# Minibinder substitutions against a HigA family addiction module antidote protein from Puniceicoccaceae

Target sequence: MTHKTHLPIDPPGTILLEEYLEPMGLTQKEVAEATGIAYVRFNEIIKGKRRINAEYSIRLGRYFGQHESFWQQMQADTDLRRIQAEKGPQIAREVRPARELASAR

Starting binder sequence: MIDELEREVEEEYGPDSPEAKFVRALRILYYGLRRALGRNAKEKFLEALDRLVEYEMRYGELKDEAVAEELKERLRRVIEAE

Predicted starting complex, target first:
């Protein structure tokens, strides 16, 4: 029985590093300084050890010219895709939509 | 020139429109690449353009796929002509 329902999803830190920092020749230290995010915390974001919250999303979005929620949305999307891949079928079996309860009348 | 494209899109859609912001975000990235890579920025940007647009579609304000594809191709042409 195959259980795979979703492909693996890259963390936002991987996207930030590989699609933005590396192509632009920017170091983590340089961007951390420019965004006001402490280097240790920035490095944790890049390594996937720290989630991107609203403040980080605003700082990163301003630096890269993106909407303020850009990175936070990516973080939320990644979280959902990961949980759907891991537990989606189980949750679908356990939780019925409210419309089904109403329509049972 | 990408600055001219941004002004055109601002006139077409409005300066605070999702379309104008889309082009502005990609212009900022292109100029960041120019600052970091000089003459190599053009090839690097064009190589990444499809993926960068995909991220902007997913996480930015512009949700109209047909418009985003049109703007992407306008950006490509402008950058290629540089």
């Amino acid at each position: 029985m195959t259980h795979k329902t979703h492909l693996p999803i890259d963390p936002p830190g991987t996207i930030l590093l590989e699609e933005y920092l590396e192509p632009m020749g920017l170091t983590q230290k340089e961007v951390a300084e420019a965004t006001g995010i402490a280097y240790v915390r920035f490095n944790e974001i890049i390594k996937g050890k720290r989630r991107i919250n609203a403040e980080y999303s605003i700082r990163l979005g301003r630096y890269f010219g993106q909407h303020e929620s850009f990175w936070q949305q990516m973080q939320a999307d990644t979280d959902l895709r990961r949980i759907q891949a891991e537990k989606g079928p189980q949750i679908a079996r356990e939780v019925r939509p409210a419309r089904e309860l109403a329509s049972a009348r | 020139m990408i600055d001219e494209l941004e002004r055109e899109v601002e006139e077409e859609y409005g300066p605070d429109s999702p379309e104008a912001k889309f082009v502005r975000a990609l212009r900022i990235l292109y100029y960041g690449l120019r600052r970091a890579l000089g003459r190599n920025a053009k090839e690097k940007f064009l190589e990444a353009l499809d993926r960068l647009v995909e991220y902007e579609m997913r996480y930015g304000e512009l949700k109209d796929e047909a418009v985003a594809e049109e703007l992407k191709e306008r950006l490509r042409r402008v950058i290629e002509a540089e």

All structures and effects on binding described here are computed predictions, not measurements.

## Helices 2 and 3 and the adjoining loop

The first mutant changes the binder's L to V at position 29 and E to M at position 56. L29, in helix 2, rests against target Y20 and M24, while E56, in helix 3, lies against target F70. With this pair, the binder ends up binding worse in the prediction. No reliable bound arrangement emerges, and neither substitution can be blamed alone. The starting design remains the baseline, which changes only when a mutant improves on it.

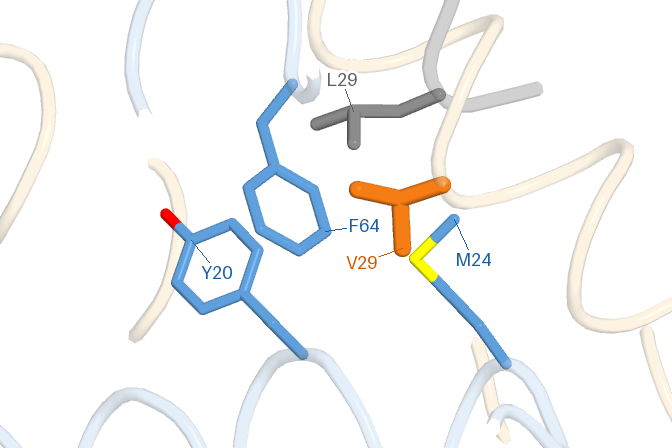
L to V at position 29 near target Y20, M24 and F64, with the old side chain gray, the new one orange and target residues blue. Here and below, any dashes link polar atoms that lie close in one sampled model; the discussion ignores those that don't recur across predictions.

The next mutant combines R to E at position 51 with Y to R at position 59. R51 forms a salt bridge with target E19; Y59 nestles among target F70, Q73, M74 and D77, hydrogen bonding to Q73 and D77. The combination appears highly detrimental to predicted binding. The binder's placement becomes uncertain, plausibly because one acid now faces another and a well-packed ring is gone.

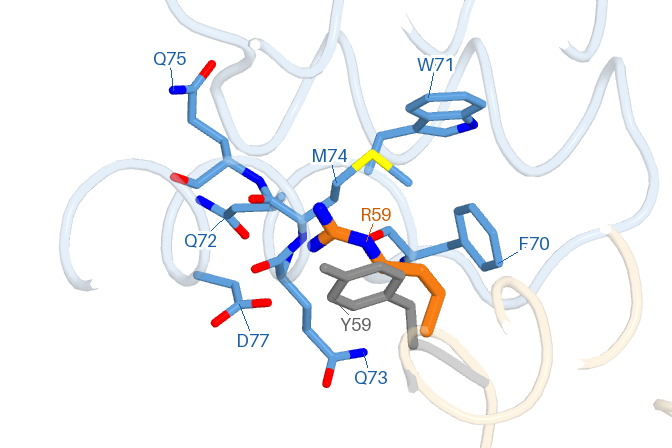
Y to R at position 59, overlaid on the earlier pose, near target F70, Q73, M74 and D77.

E to K at position 56 reverses the charge beside target F70. Once this mutant is considered, binding is expected to drop far below the baseline. Its contacts cannot be assigned with confidence, but a positive charge may suit this spot poorly.

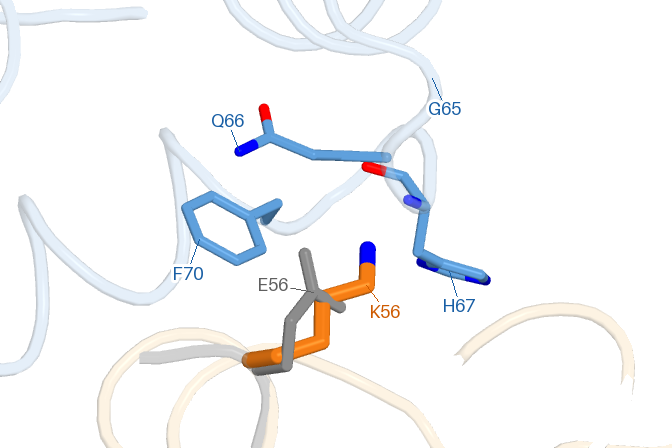
E to K at position 56, overlaid on the earlier pose, near target Q66, H67 and F70.

Y to R at position 59 returns alongside E to D at position 61. Y59 sits in the patch around target F70 and M74, and loop residue E61 touches and hydrogen bonds to target H67. For this pair, the model expects binding to fall sharply. There is no dependable pose; losing the ring, shortening the acid or both could be responsible.

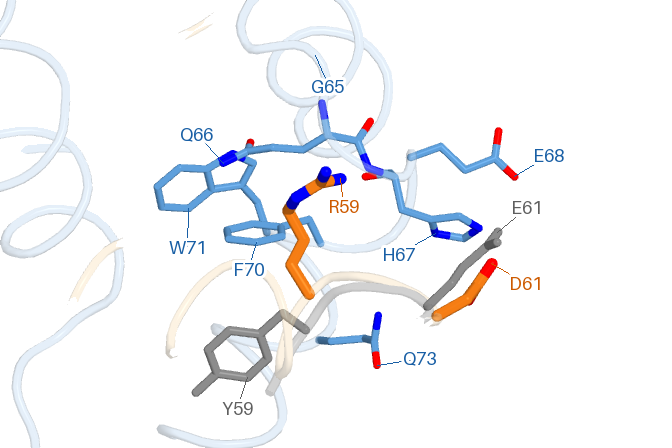
Y to R at position 59 and E to D at position 61, overlaid on the earlier pose, near target H67, F70 and Q73.

G to F at position 60 replaces a loop residue that only grazes target F70. In silico, affinity declines relative to the baseline. The complex is poorly defined, perhaps because the loop needs glycine's flexibility or lacks room for a ring.

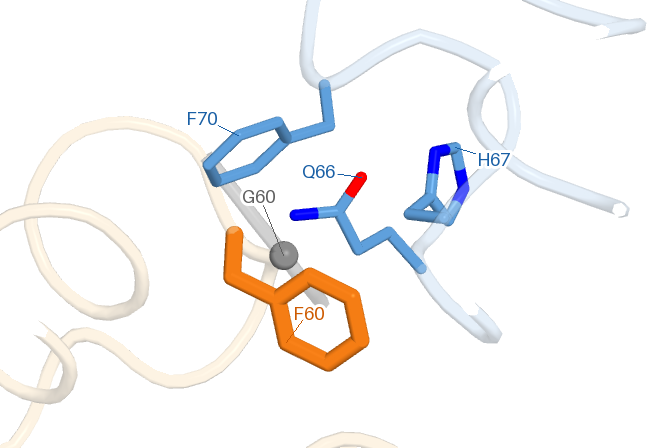
G to F at position 60 near target Q66, H67 and F70.

## Around target G65 to F70

K to I at position 21 alters a helix 2 residue with no lasting target contact. The substitution is expected to improve binding. I21 brushes target G65, Q66 and H67, while binder Y59 loses its backbone hydrogen bond to target Q73. An uncharged side chain may sit more comfortably at this edge, though such light contacts explain little. I21 is carried into the new baseline.

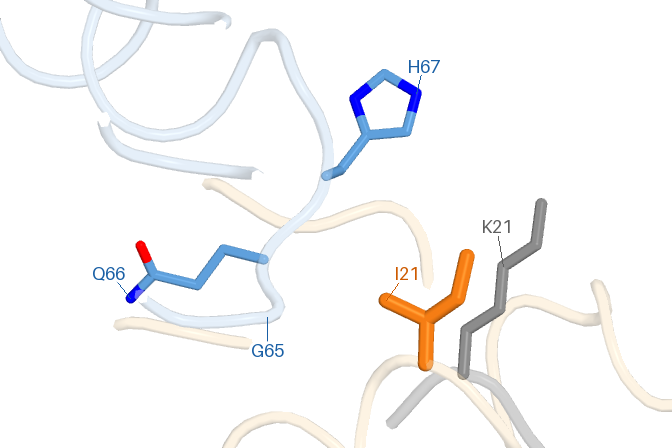
K to I at position 21 near target G65, Q66 and H67.

E to Q at position 56 neutralizes the residue lying against target F70. The modelled binder ends up binding worse. Q56 only skims target Y20, Q66 and F70, although binder L29 gains packing against target M24. Since glutamine is about the size of glutamate, the negative charge probably matters.

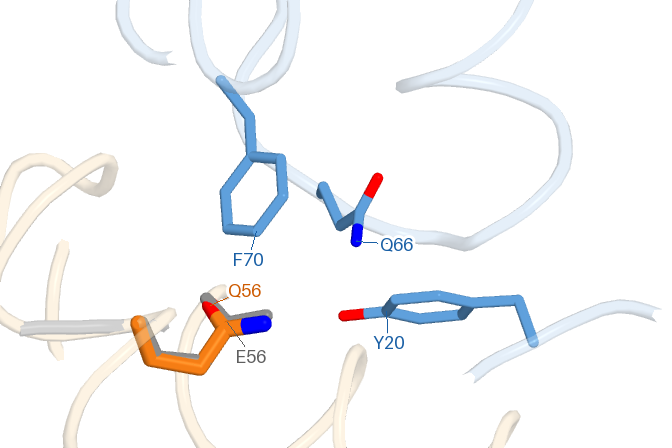
E to Q at position 56 near target Y20, Q66 and F70.

A to S at position 25 adds a hydroxyl where helix 2 lightly meets target F64, G65 and Q66. It appears inconsequential for predicted binding. S25 settles against target Q66, apparently to little net benefit, and the baseline keeps A25.

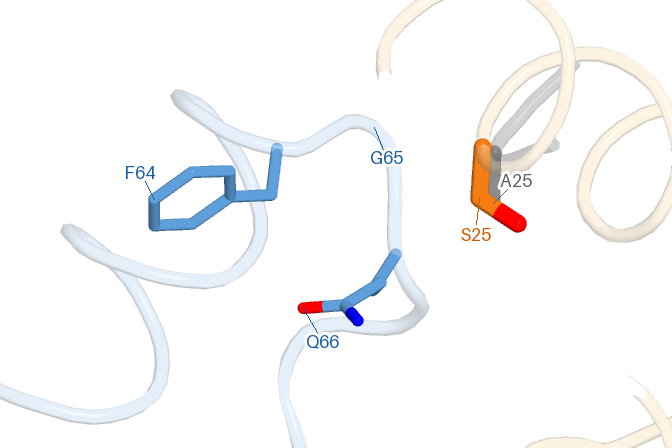
A to S at position 25 near target F64, G65 and Q66.

## The charged residues of helix 3

R to K at position 51 comes with R to I at position 58. R51 touches and pairs with target E19, while R58 lies near the similarly charged target R81. With this mutant, binding is expected to decrease greatly relative to the baseline. K51 keeps the salt bridge, I58 meets target L7 and binder L29 gains contact with target M24, but binder E56 loses its packing on target F70. These contacts do not readily explain so large a loss, and either arginine could matter.

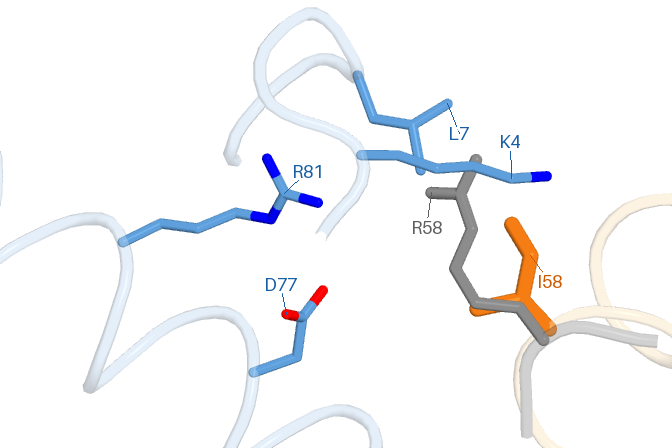
R to I at position 58 near target K4, L7, D77 and R81.

Another mutant joins I to V at position 21, which brushes target G65 to H67, with E to R at position 56, beside target F70. Here the model expects binding to fall steeply. No trustworthy pose results. The earlier lysine mutant makes the positive charge at 56 a likely cause, though valine may contribute.

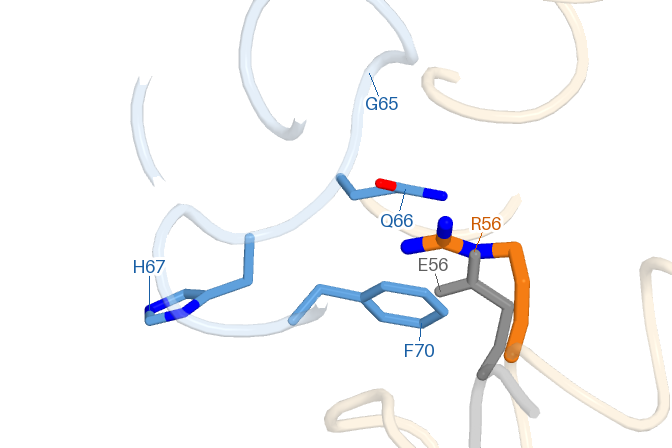
E to R at position 56 near target Q66, H67 and F70.

## The surfaces at target M24 and F70

G to A at position 32 adds a methyl group where helix 2 just reaches target M24. In silico, affinity declines far below the baseline. The binder cannot be placed reliably, suggesting that the methyl disturbs a close approach.

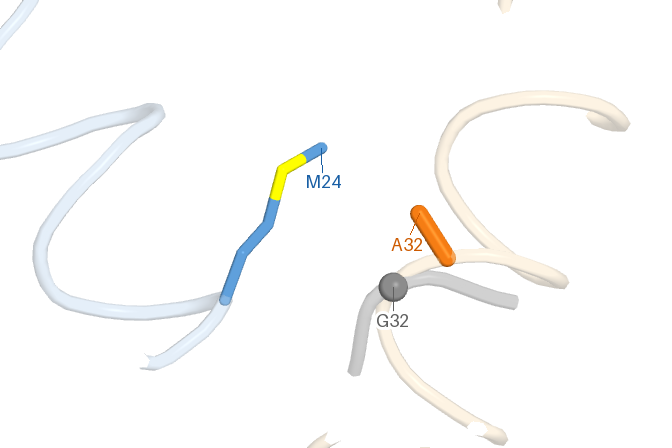
G to A at position 32 near target M24.

A to V at position 36 enlarges a helix 2 residue resting on target M24. This is expected to weaken binding. V36 keeps the same partner and finds no others; its branched side chain may fit less well and is generally less favorable in a helix.

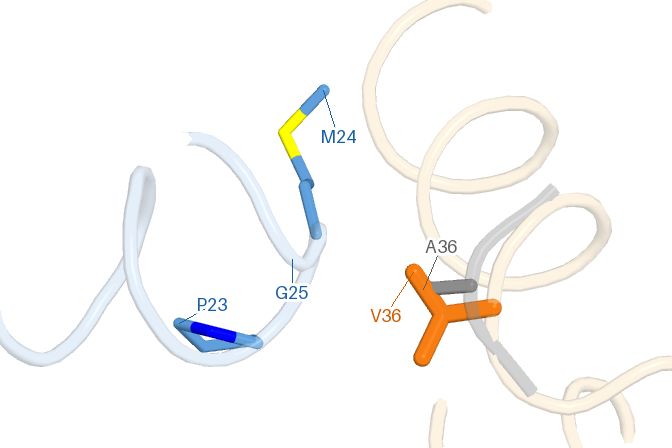
A to V at position 36 near target P23, M24 and G25.

G to W at position 32 puts a large ring at the glancing contact with target M24. The binder ends up with worse predicted binding. Yet W32 lies against target M24 and L26, binder L29 gains packing on target M24, and binder Y59 regains its bond to target Q73. Tryptophan costs less than alanine, so bulk alone is no explanation; the added contacts may partly offset losing glycine.

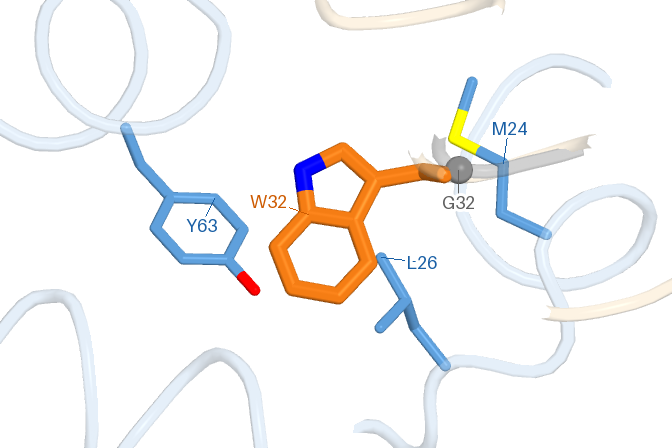
G to W at position 32 near target M24, L26 and Y63.

E to D at position 56 shortens the acid next to target F70. This appears strongly detrimental to computed binding. D56 hardly reaches that ring, although binder L29 again gains contact with target M24. Together with the other mutants at 56, this suggests that both length and charge count.

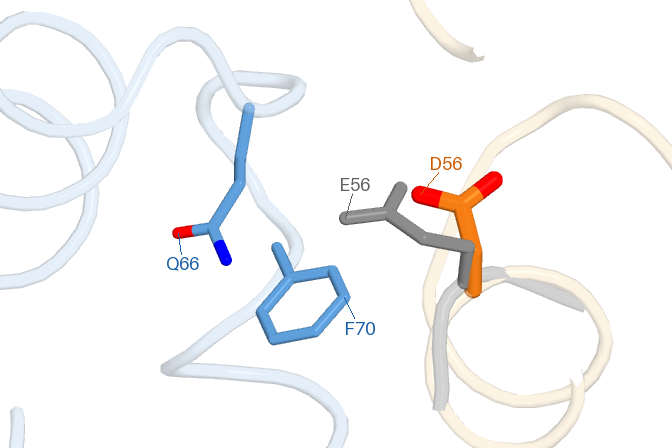
E to D at position 56 near target Q66 and F70.

## Facing target G65, and outside the contact surface

A to S at position 25 is now paired with E to A at position 54. A25 lightly touches target F64, G65 and Q66; E54, in helix 3, has no consistent target partner. For this mutant, binding is expected to increase greatly over the baseline. S25 fits against target G65, and A54 stays out of contact. Binder Y55 gains a hydrogen bond to target E19 and binder L29 gains packing on target M24, while binder E56 loses its packing on target F70.

Because S25 alone makes little difference, the gain points to A54, by itself or together with S25. Alanine may steady the helix or remove an unfavorable charge. Both substitutions join the baseline.

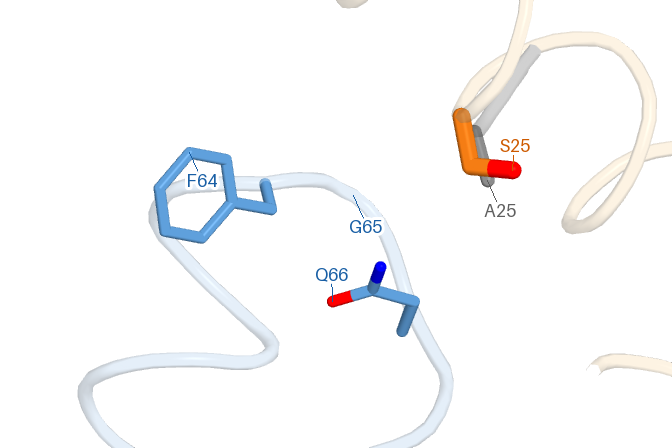
A to S at position 25 near target F64, G65 and Q66.

N to A at position 40 changes a residue early in helix 3 that makes no persistent target contact. The model expects binding to fall substantially. A40 also stays clear of the target, but binder L29 and K44 lose their packing on target M24 and P23, respectively, and binder Y55 loses its bond to target E19. The effect seems indirect: asparagine often caps a helix and may help align this one.

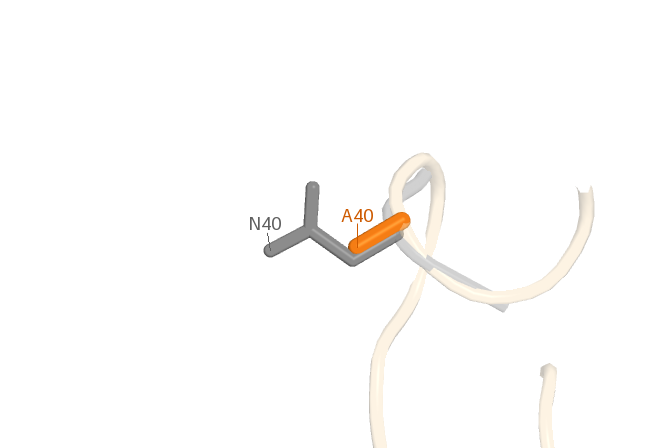
N to A at position 40, with no target residue close enough to show.

S to G at position 25 removes the side chain lying against target G65. In silico, affinity declines from the baseline. G25 makes a backbone-to-backbone hydrogen bond with target G65, and binder R51 and E56 gain packing on target E19 and F70. However, binder L33 and K44 lose contact with target M24 and P23, and the bond from binder Y55 to target E19 disappears. Glycine may let the helix shift or loosen.

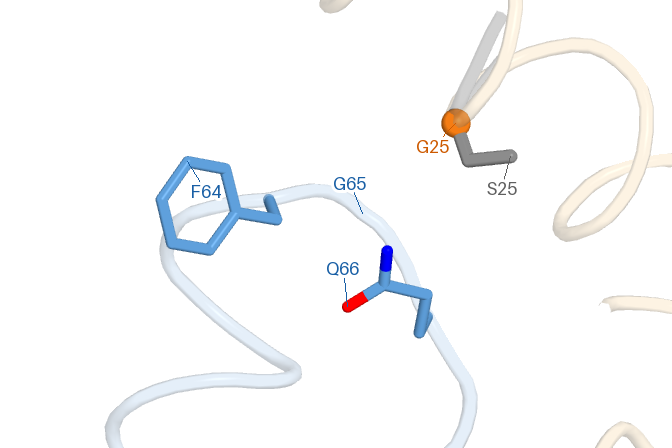
S to G at position 25 near target F64, G65 and Q66.

## Around target E19 and Y20

L to Y at position 29 accompanies Y to R at position 55. L29 rests on target Y20 and M24; Y55 covers target I15, E19 and F70 and hydrogen bonds to E19. The pair is expected to leave binding about as it is. Y29 keeps leucine's partners, touches target E19 and bonds to its backbone. R55 forms a salt bridge with that glutamate and stretches along target I15, F70 and M74. Other packing shifts, with binder L33 and K44 losing target M24 and P23, so gains and losses may cancel. Neither substitution is kept.

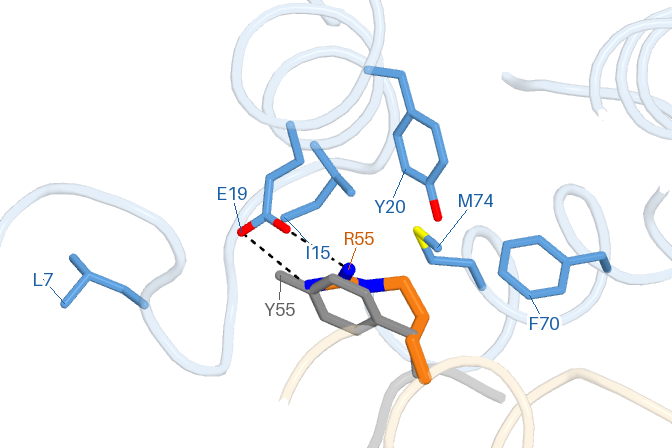
Y to R at position 55 near target I15, E19, F70 and M74.

## The whole interface

The best design carries K to I at position 21, A to S at position 25 and E to A at position 54. It has a confidently modelled interface and is predicted to bind far better than the starting binder.

Final binder sequence: MIDELEREVEEEYGPDSPEAIFVRSLRILYYGLRRALGRNAKEKFLEALDRLVAYEMRYGELKDEAVAEELKERLRRVIEAE

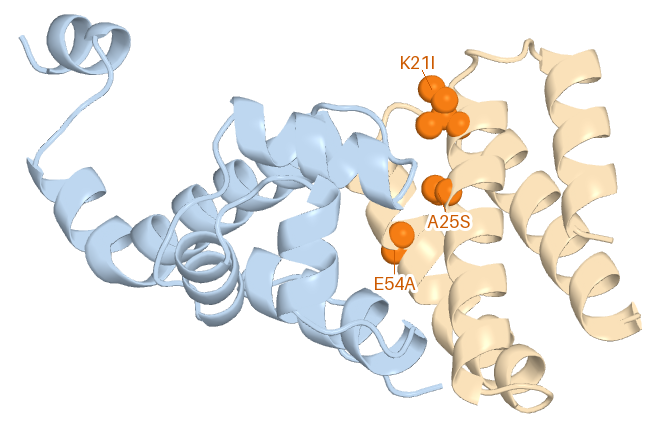
The final complex, with the target pale blue, the binder pale orange and side chains that differ from the start as orange spheres.

The predictions favor a hydrophobic helix 2 face, with binder I28 against target F64 and binder L29, L33 and A36 covering target Y20, P23 and M24. They prefer glycine at 32 and alanine at 36, with uncharged I21 and small S25 beside target Q66 and G65.

Along helix 3, the favored design pairs R51 with target E19 and R58 with target D77. Binder Y55 and Y59 combine ring packing around target F70 with hydrogen bonds to those same acids, while binder E61 holds target H67. Arginine at 55 is tolerated alongside tyrosine at 29. The predictions also favor glutamate at 56 and, away from the target, N40 and A54.

They argue against shortening, neutralizing or reversing the acid at 56, enlarging positions 32, 36 or 60, and placing glycine at 25. Replacing R51, R58, Y59 or E61 also looks risky, though that evidence comes only from paired substitutions.